Student: The target is a nitroreductase domain-containing protein from the Terrabacteria group, with this sequence: MTRLTEEQLISLFHEPRTVSSFTEEPVTDEQLRRIQELTFYGPTAFNSQPLRITWVKSPEARERLVAHLADGNKAKTQAAPVTAILSADANWVEHADTFNPNAAGFIKGFYTTEELATPAAELSAHLQAGYFITAIRALGLDAGPMTGADFAGIKKEFFADNAEIPFLVVNLGHGEAPAYPRGARFSHDEVARSL

The starting design is an 88-residue minibinder: SEEDEKNKKILLKIALKVGDKLAEIGLEGMPEVIKELLKELPKDSPNYDELKKLMEEFIKTGDREVLMKVVSTLFSASGKGQAFDNFQ

This is the structural model for those sequences.
């Protein structure tokens, strides 16, 4: 099985930065589709794939989104070529016949309350969000993920009539390198142990 | 072998029955369902002792996490374990 070279690993994991500004080069719908395709090969519980992506591209939708962001995130999001709102579909169980036909009966009978179903959706969707940022970077794009937002307000604005739970806002495009150095990273012995 | 394939089909049938019954009647009714399904478990299956132990534990406790283990083990033993790989 062929895997990435060390140079490709560095290019994917080490060199990319969270970005806050972007060039004028556009992001195509083909690129957005490809981001979604790569993201959804990431592992999820039961193959449930509960991540939902709302692409914010129009000036009208962007203005509505920016109103719910923390002040420090408004200007960069106003200027971004594309912004994604990432959400978890708390109604993921309803799709079980599609994503896991063999387990569908069990899934539908086991995950019968919000207390059971919602945490499962959030766990897998949050895992998928890591793949989402990685897929952007793998395609030669840059990402600016943010949690500085009123997600309750975003829920009311864009997801009032469904069971999606927004949890991350991601600007994406052809980024400009940050002027400041990369922050520190924990070493292995600081965050890992063997048993 | 032909015997192994027969046992796998029985185990899959049991796994699907557990799921369907759970969806129909809810967790509180499942101990009696599992008690009856335990009688259908093929004794010559390599997983018999493990499945019997898990099913008996669920009958005693009614614990939903134990029921998850019962169903996961049934699917694995039937050759359909990928349905319950926690992350696919």
């Amino acid at each position: 099985m062929t895997r990435l070279t060390e140079e490709q690993l560095i290019s994917l994991f080490h060199e990319p930065r969270t970005v806050s500004s972007f060039t004028e080069e556009p992001v195509t719908d083909e690129q957005l589709r490809r981001i979604q395709e790569l993201t959804f090969y990431g592992p999820t519980a039961f193959n449930s794939q509960p991540l939902r992506i709302t692409w914010v591209k129009s000036p009208e939708a962007r203005e509505r989104l920016v109103a719910h962001l923390a002040d420090g995130n408004k200007a960069k999001t106003q200027a971004a070529p594309v912004t994604a709102i990432l959400s978890a579909d708390a109604n993921w169980v309803e799709h079980a016949d599609t994503f896991n036909p063999n387990a569908a009966g069990f899934i539908k009978g086991f995950y019968t309350t919000e207390e059971l179903a919602t945490p499962a959706a959030e766990l897998s969707a949050h895992l998928q969000a890591g793949y989402f940022i990685t897929a952007i970077r793998a395609l030669g794009l840059d990402a600016g993920p943010m949690t500085g937002a009123d997600f309750a307000g975003i829920k009311k604005e864009f997801f009032a009539d469904n069971a999606e739970i927004p949890f991350l806002v991601v600007n994406l495009g052809h980024g400009e390198a940050p002027a400041y150095p990369r922050g520190a990273r924990f070493s292995h012995d600081e965050v890992a142990r063997s048993l | 072998s032909e015997e192994d394939e027969k046992n796998k089909k029985i185990l899959l049938k049991i796994a699907l029955k557990v799921g369907d019954k759970l969806a129909e009647i809810g967790l509180e009714g499942m101990p009696e369902v599992i008690k009856e399904l335990l009688k259908e478990l093929p004794k010559d299956s390599p997983n018999y002792d493990e499945l019997k132990k898990l099913m008996e534990e669920f009958i005693k406790t009614g614990d939903r996490e134990v029921l998850m283990k019962v169903v996961s083990t049934l699917f694995s033993a039937s050759g359909k374990g990928q349905a319950f790989d926690n992350f696919q």

Where does it sit?

Tutor: Against target helices bearing Asn102, Phe106, Phe110 and Leu127, and loops including Pro43 to Asn47. All structures and binding effects here are predicted, not measured. Each step mutates the incumbent, the best binder so far.

Student: Is Phe87 to Tyr harmful or helpful?

Tutor: Neither, the prediction suggests, so the incumbent stays. This binder loop residue keeps the target's Pro43, Thr44 and Leu127 while trading Leu123 for Ala45. The added hydroxyl brings no apparent advantage.

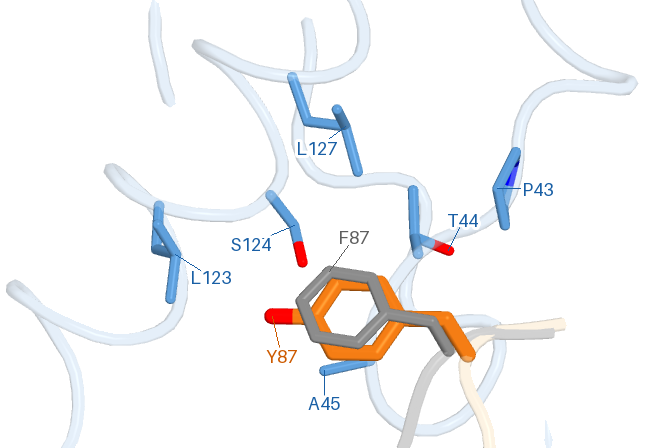
Phe87 to Tyr, with the old side chain gray, the new one orange and target residues blue, including Pro43, Thr44 and Leu127. The close-ups each come from a single predicted structure, whose polar contacts are dashed; only those that persist from model to model count as bonds in the text.

Student: How does Leu22 to Thr with Ala83 to Gln compare with the incumbent?

Tutor: It is predicted to bind about as well, and is not kept. In helix 1, the smaller Thr22 loses the target's Phe106 and Phe110, though binder Leu27 picks up Phe110. In helix 5, Gln83 adds a hydrogen bond to target Asn102. Gains and losses may cancel.

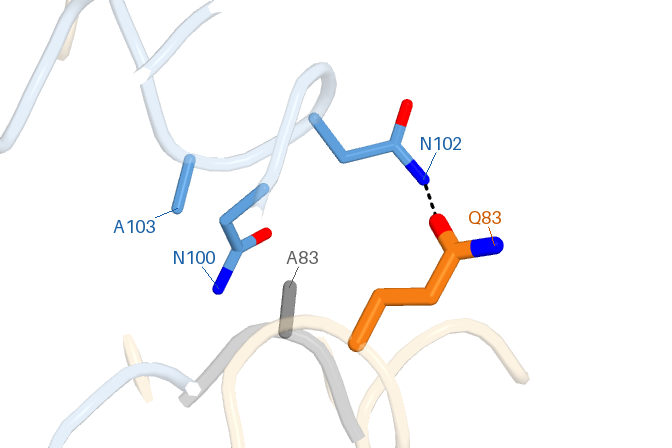
Ala83 to Gln beside target Asn100, Asn102 and Ala103.

Student: Choose a label for Leu22 to Trp with Asn86 to Ala: beneficial, detrimental or neutral.

Tutor: Detrimental, as computed. Leu22 rests against the target's Phe106, Gly109 and Phe110, while loop residue Asn86 only grazes the site. Tryptophan may be too bulky, but the variant cannot be placed reliably, so its contacts are unknown.

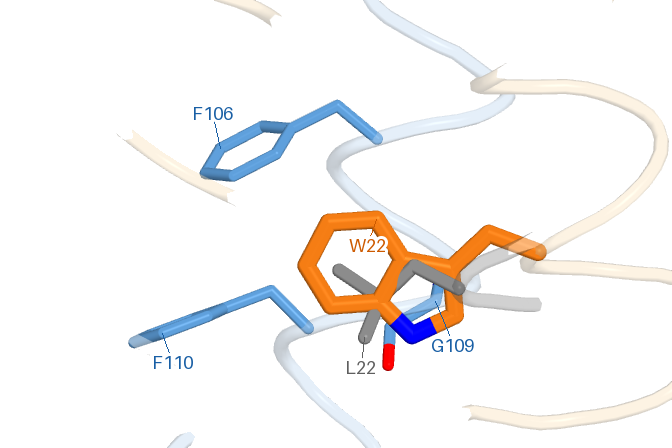
Leu22 to Trp beside target Phe106, Gly109 and Phe110.

Student: Is Met68 to Phe expected to keep, gain or lose binding?

Tutor: It is expected to gain, and becomes the incumbent. This helix 4 position meets the target's Phe46, Phe106 and Phe110 both before and after. A rigid ring probably fits that aromatic cluster better than flexible methionine.

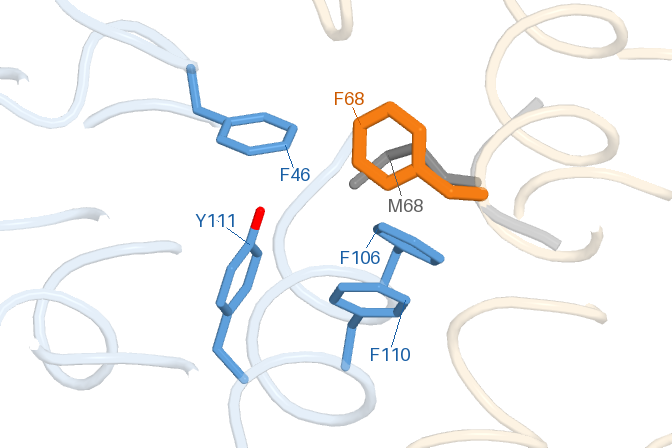
Met68 to Phe among target Phe46, Phe106, Phe110 and Tyr111.

Student: Briefly: Leu22 to Asn and binding?

Tutor: Predicted to impair it. Asn22 keeps only target Gly109, losing Phe106 and Phe110, although binder Arg64 gains a hydrogen bond to Phe110's backbone. A polar amide seems ill suited to these rings. Threonine loses them too, but that variant has possible compensation from binder Leu27 and Gln83.

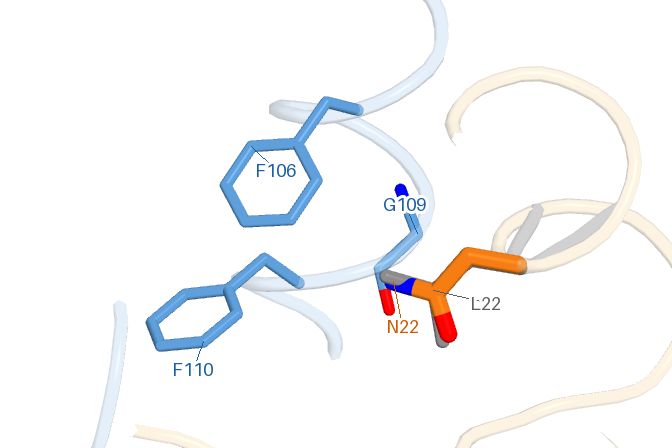
Leu22 to Asn beside target Phe106, Gly109 and Phe110.

Student: Is Val71 to Ile with Phe84 to Val harmful or helpful?

Tutor: Harmful, by the prediction. Ile71 in helix 4 still meets target Phe106. In helix 5, Val84 loses that ring and only brushes the target's Phe46 and Ala103, while binder Phe68 also loses Phe46. Shrinking position 84 plausibly leaves a gap, though neither mutation is isolated.

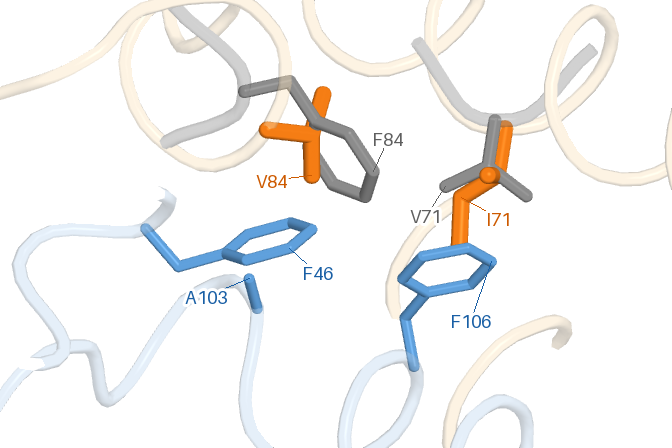
Phe84 to Val and Val71 to Ile near target Phe46, Ala103 and Phe106.

Student: Describe how Ala23 to Gly with Arg64 to Gln binds relative to the incumbent.

Tutor: More weakly, as modelled. Gln64 in helix 4 retains target Phe110 but no longer reaches Leu116. Gly23 loses a faint contact with target Gly105. Shorter reach could matter, as could glycine loosening helix 1.

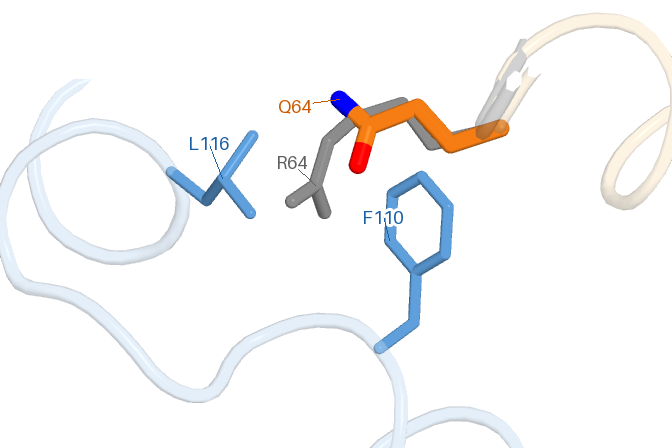
Arg64 to Gln beside target Phe110 and Leu116.

Student: Which label fits Leu16 to Lys with Ala83 to Gln?

Tutor: Beneficial, by a large predicted margin, and both carry forward. Leu16 in helix 1 only skims target Asn102, whereas Lys16 lies against it and donates a hydrogen bond. Gln83 bonds to it too, retaining the backbone hydrogen bond to target Asn100. Binder Arg64 also bonds to target Phe110's backbone, and binder Phe75 reaches target Ala103. Two polar partners seem to suit Asn102's amide, but neither mutation is tested alone.

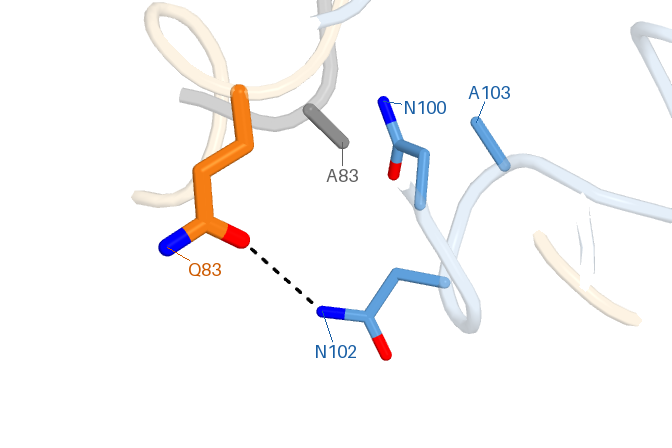
Ala83 to Gln with target Asn100, Asn102 and Ala103.

Student: Briefly: Leu22 to Phe with Lys69 to Arg?

Tutor: Computed binding suffers. Phe22 keeps leucine's three target neighbours, and position 69 in helix 4 has no lasting target contact either way. Binder Ala23 gains target Gly105, while binder Arg64 loses its hydrogen bond. These contacts do not settle the cause.

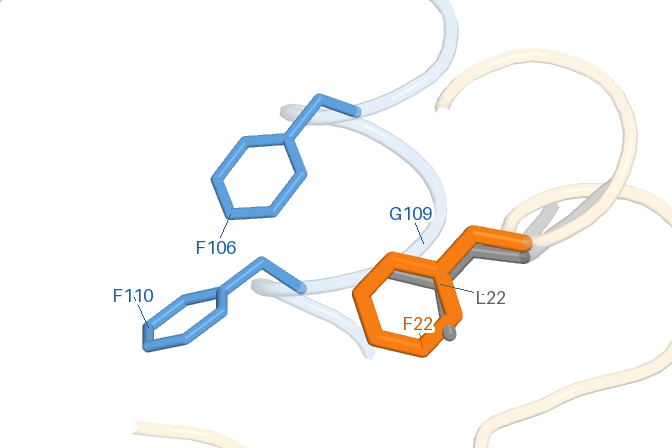
Leu22 to Phe beside target Phe106, Gly109 and Phe110.

Student: Is Ala23 to Glu with Arg64 to Lys harmful or helpful?

Tutor: Apparently neither in the prediction, so the incumbent stands. Glu23 turns glancing contacts into packing against the target's Gly105 and Lys108, with a salt bridge to the latter. Lys64 still touches target Phe110 but lacks arginine's hydrogen bond, perhaps offsetting that gain.

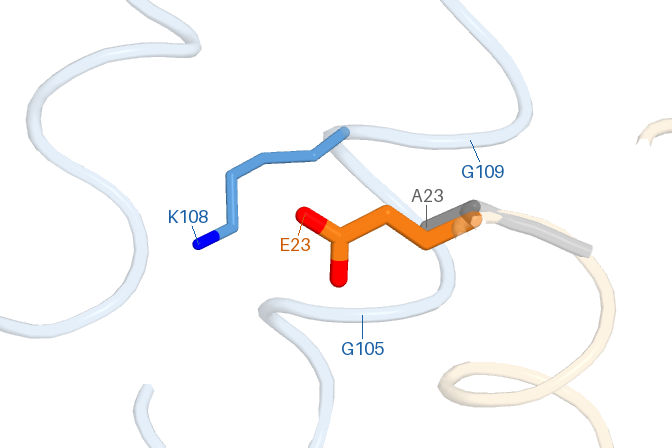
Ala23 to Glu beside target Gly105, Lys108 and Gly109.

Student: How does Gly19 to Thr with Asn86 to Val compare?

Tutor: Predicted binding is far weaker. Thr19 in helix 1 presses on target Phe106, which glycine only grazes, and binder Lys16 and Phe75 both lose target Asn102. Position 86 remains peripheral. Added bulk at 19 may wedge the helix away, though the pairing leaves that uncertain.

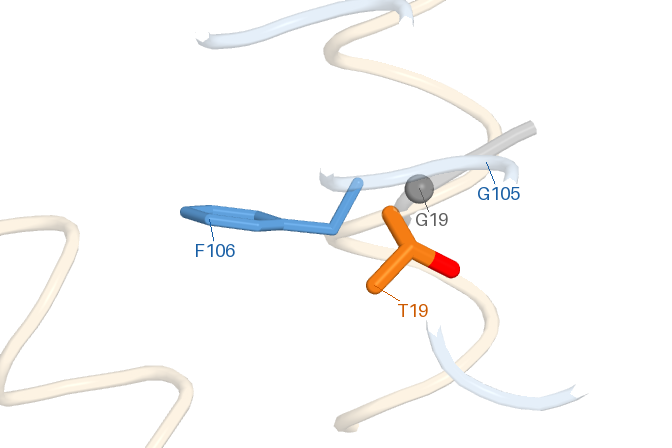
Gly19 to Thr beside target Gly105 and Phe106.

Student: Beneficial, detrimental or neutral: Leu12 to Phe with Val71 to Pro?

Tutor: Strongly detrimental, as modelled. Phe12 in helix 1 newly reaches target Asn102, and Pro71 retains target Phe106, but the binder shifts. Its Lys16 loses Asn102 and its Phe75 loses target Ala103. Proline lacks a backbone hydrogen bond donor and may distort helix 4; Phe12 might also crowd Lys16.

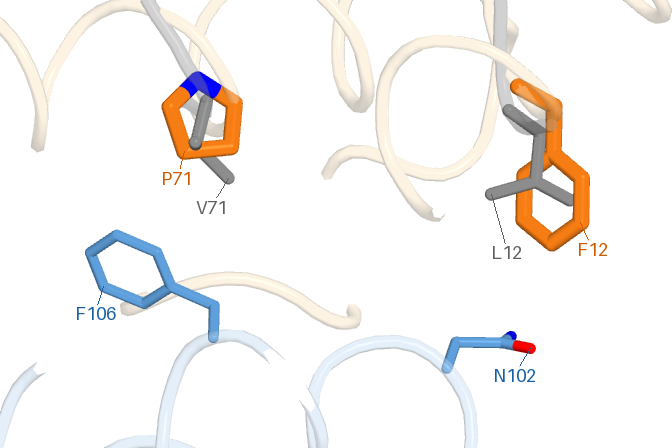
Val71 to Pro and Leu12 to Phe near target Asn102 and Phe106.

Student: Should Lys80 to Glu keep, gain or lose binding?

Tutor: It is expected to lose some. Both side chains, in helix 5, scarcely reach target Asn102, so contacts do not explain this. Reversing the charge may disturb local electrostatics.

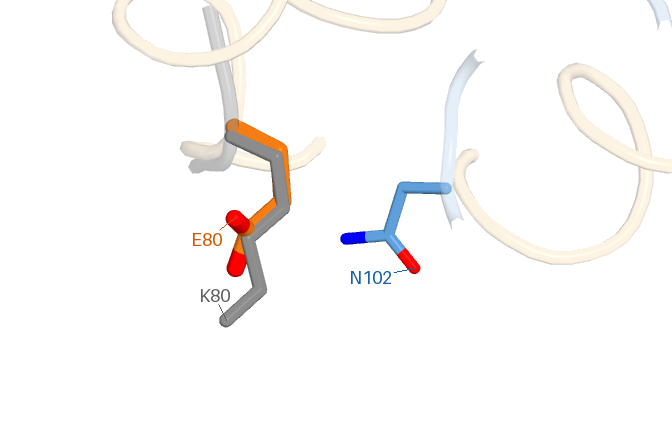
Lys80 to Glu near target Asn102.

Student: Briefly: Val71 to Tyr with Phe87 to Ile?

Tutor: A large predicted loss. Tyr71 touches target Ala103 as well as Phe106, but the binder's Phe75 and Phe84 lose those respective partners, suggesting crowding. Binder Lys16 stops packing against target Asn102. Ile87 keeps the target's Pro43 and Leu127 but gives up Thr44, Ala45 and Leu123. Either mutation could be responsible.

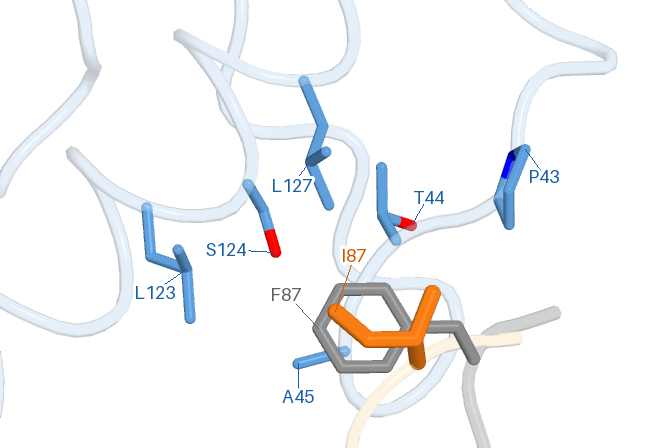
Phe87 to Ile near target Pro43, Thr44, Ala45, Leu123 and Leu127.

Student: Is Leu12 to Thr harmful or helpful?

Tutor: Harmful, the prediction indicates. Neither residue touches the target consistently, yet binder Lys16 loses both its packing and its hydrogen bond with target Asn102. Leucine, one helical turn away, may help position that lysine.

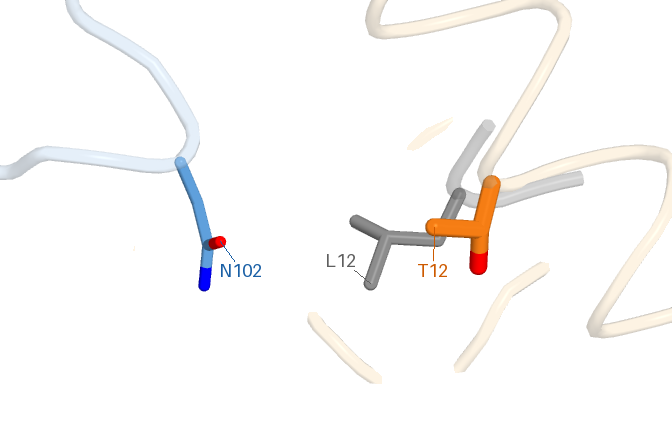
Leu12 to Thr near target Asn102.

Student: Describe how Leu22 to Phe with Asp85 to Asn binds compared with the incumbent.

Tutor: More tightly, as predicted, so it takes over. Phe22 retains the target's Phe106, Gly109 and Phe110, while position 85 in helix 5 has no persistent target contact before or after. The binder's Leu12 and Ala23 gain target Asn102 and Gly105 respectively, but its Lys16 loses a hydrogen bond and its Phe84 loses target Ala103. Phe22 fares worse with Arg69 on the same incumbent, so the accompanying mutation matters. Removing a negative charge may help, but the contacts cannot establish that.

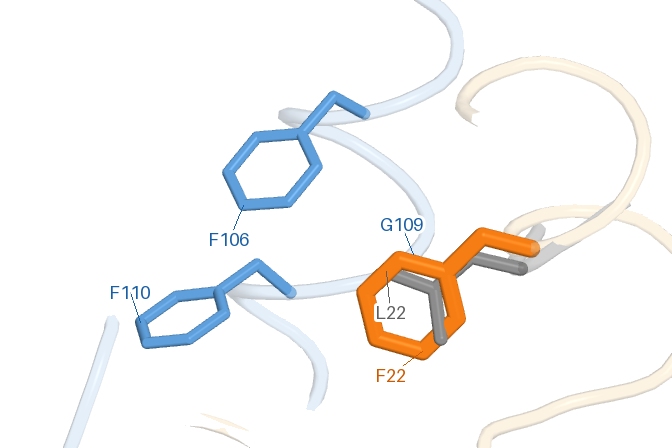
Leu22 to Phe with target Phe106, Gly109 and Phe110.

Student: Which design is best overall?

Tutor: This incumbent, carrying Leu16 to Lys, Leu22 to Phe, Met68 to Phe, Ala83 to Gln and Asp85 to Asn. It is predicted to bind far better than the start, with a confidently modelled interface. Its sequence is: SEEDEKNKKILLKIAKKVGDKFAEIGLEGMPEVIKELLKELPKDSPNYDELKKLMEEFIKTGDREVLFKVVSTLFSASGKGQQFNNFQ

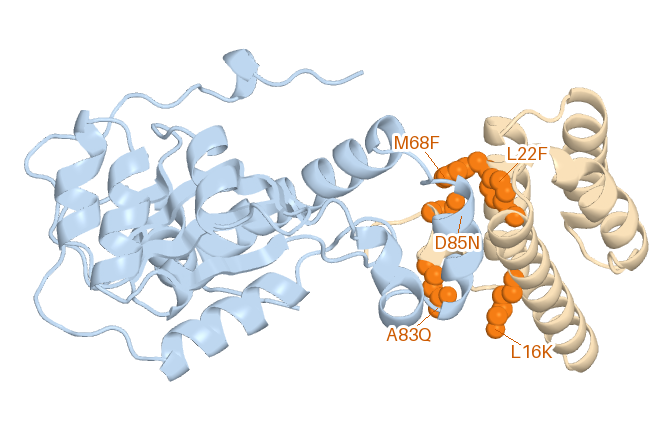
The final complex, with the target pale blue, the binder pale orange and side chains that differ from the start as orange spheres.

Student: What does this target want from a binder?

Tutor: The predictions favor hydrophobic cover for the target's Phe46, Phe106 and Phe110, supplied by the binder's Phe68, Phe84, a compact Val71, and leucine or phenylalanine at 22. A long side chain such as Arg64 suits the edge of that patch. Around target Asn102 they favor binder Lys16 and Gln83 together, supported by Leu12 and Phe75. In the binder's tail, an aromatic residue at 87 covers target Pro43 and Leu127, while binder Gln88 pairs its backbone with target Thr44.

They disfavor asparagine at binder position 22, threonine at 12 and glutamate at 80. Less certainly, because the mutations come paired, they argue against bulk at 19, tryptophan at 22, glycine at 23, proline or tyrosine at 71, and smaller side chains at 84 or 87.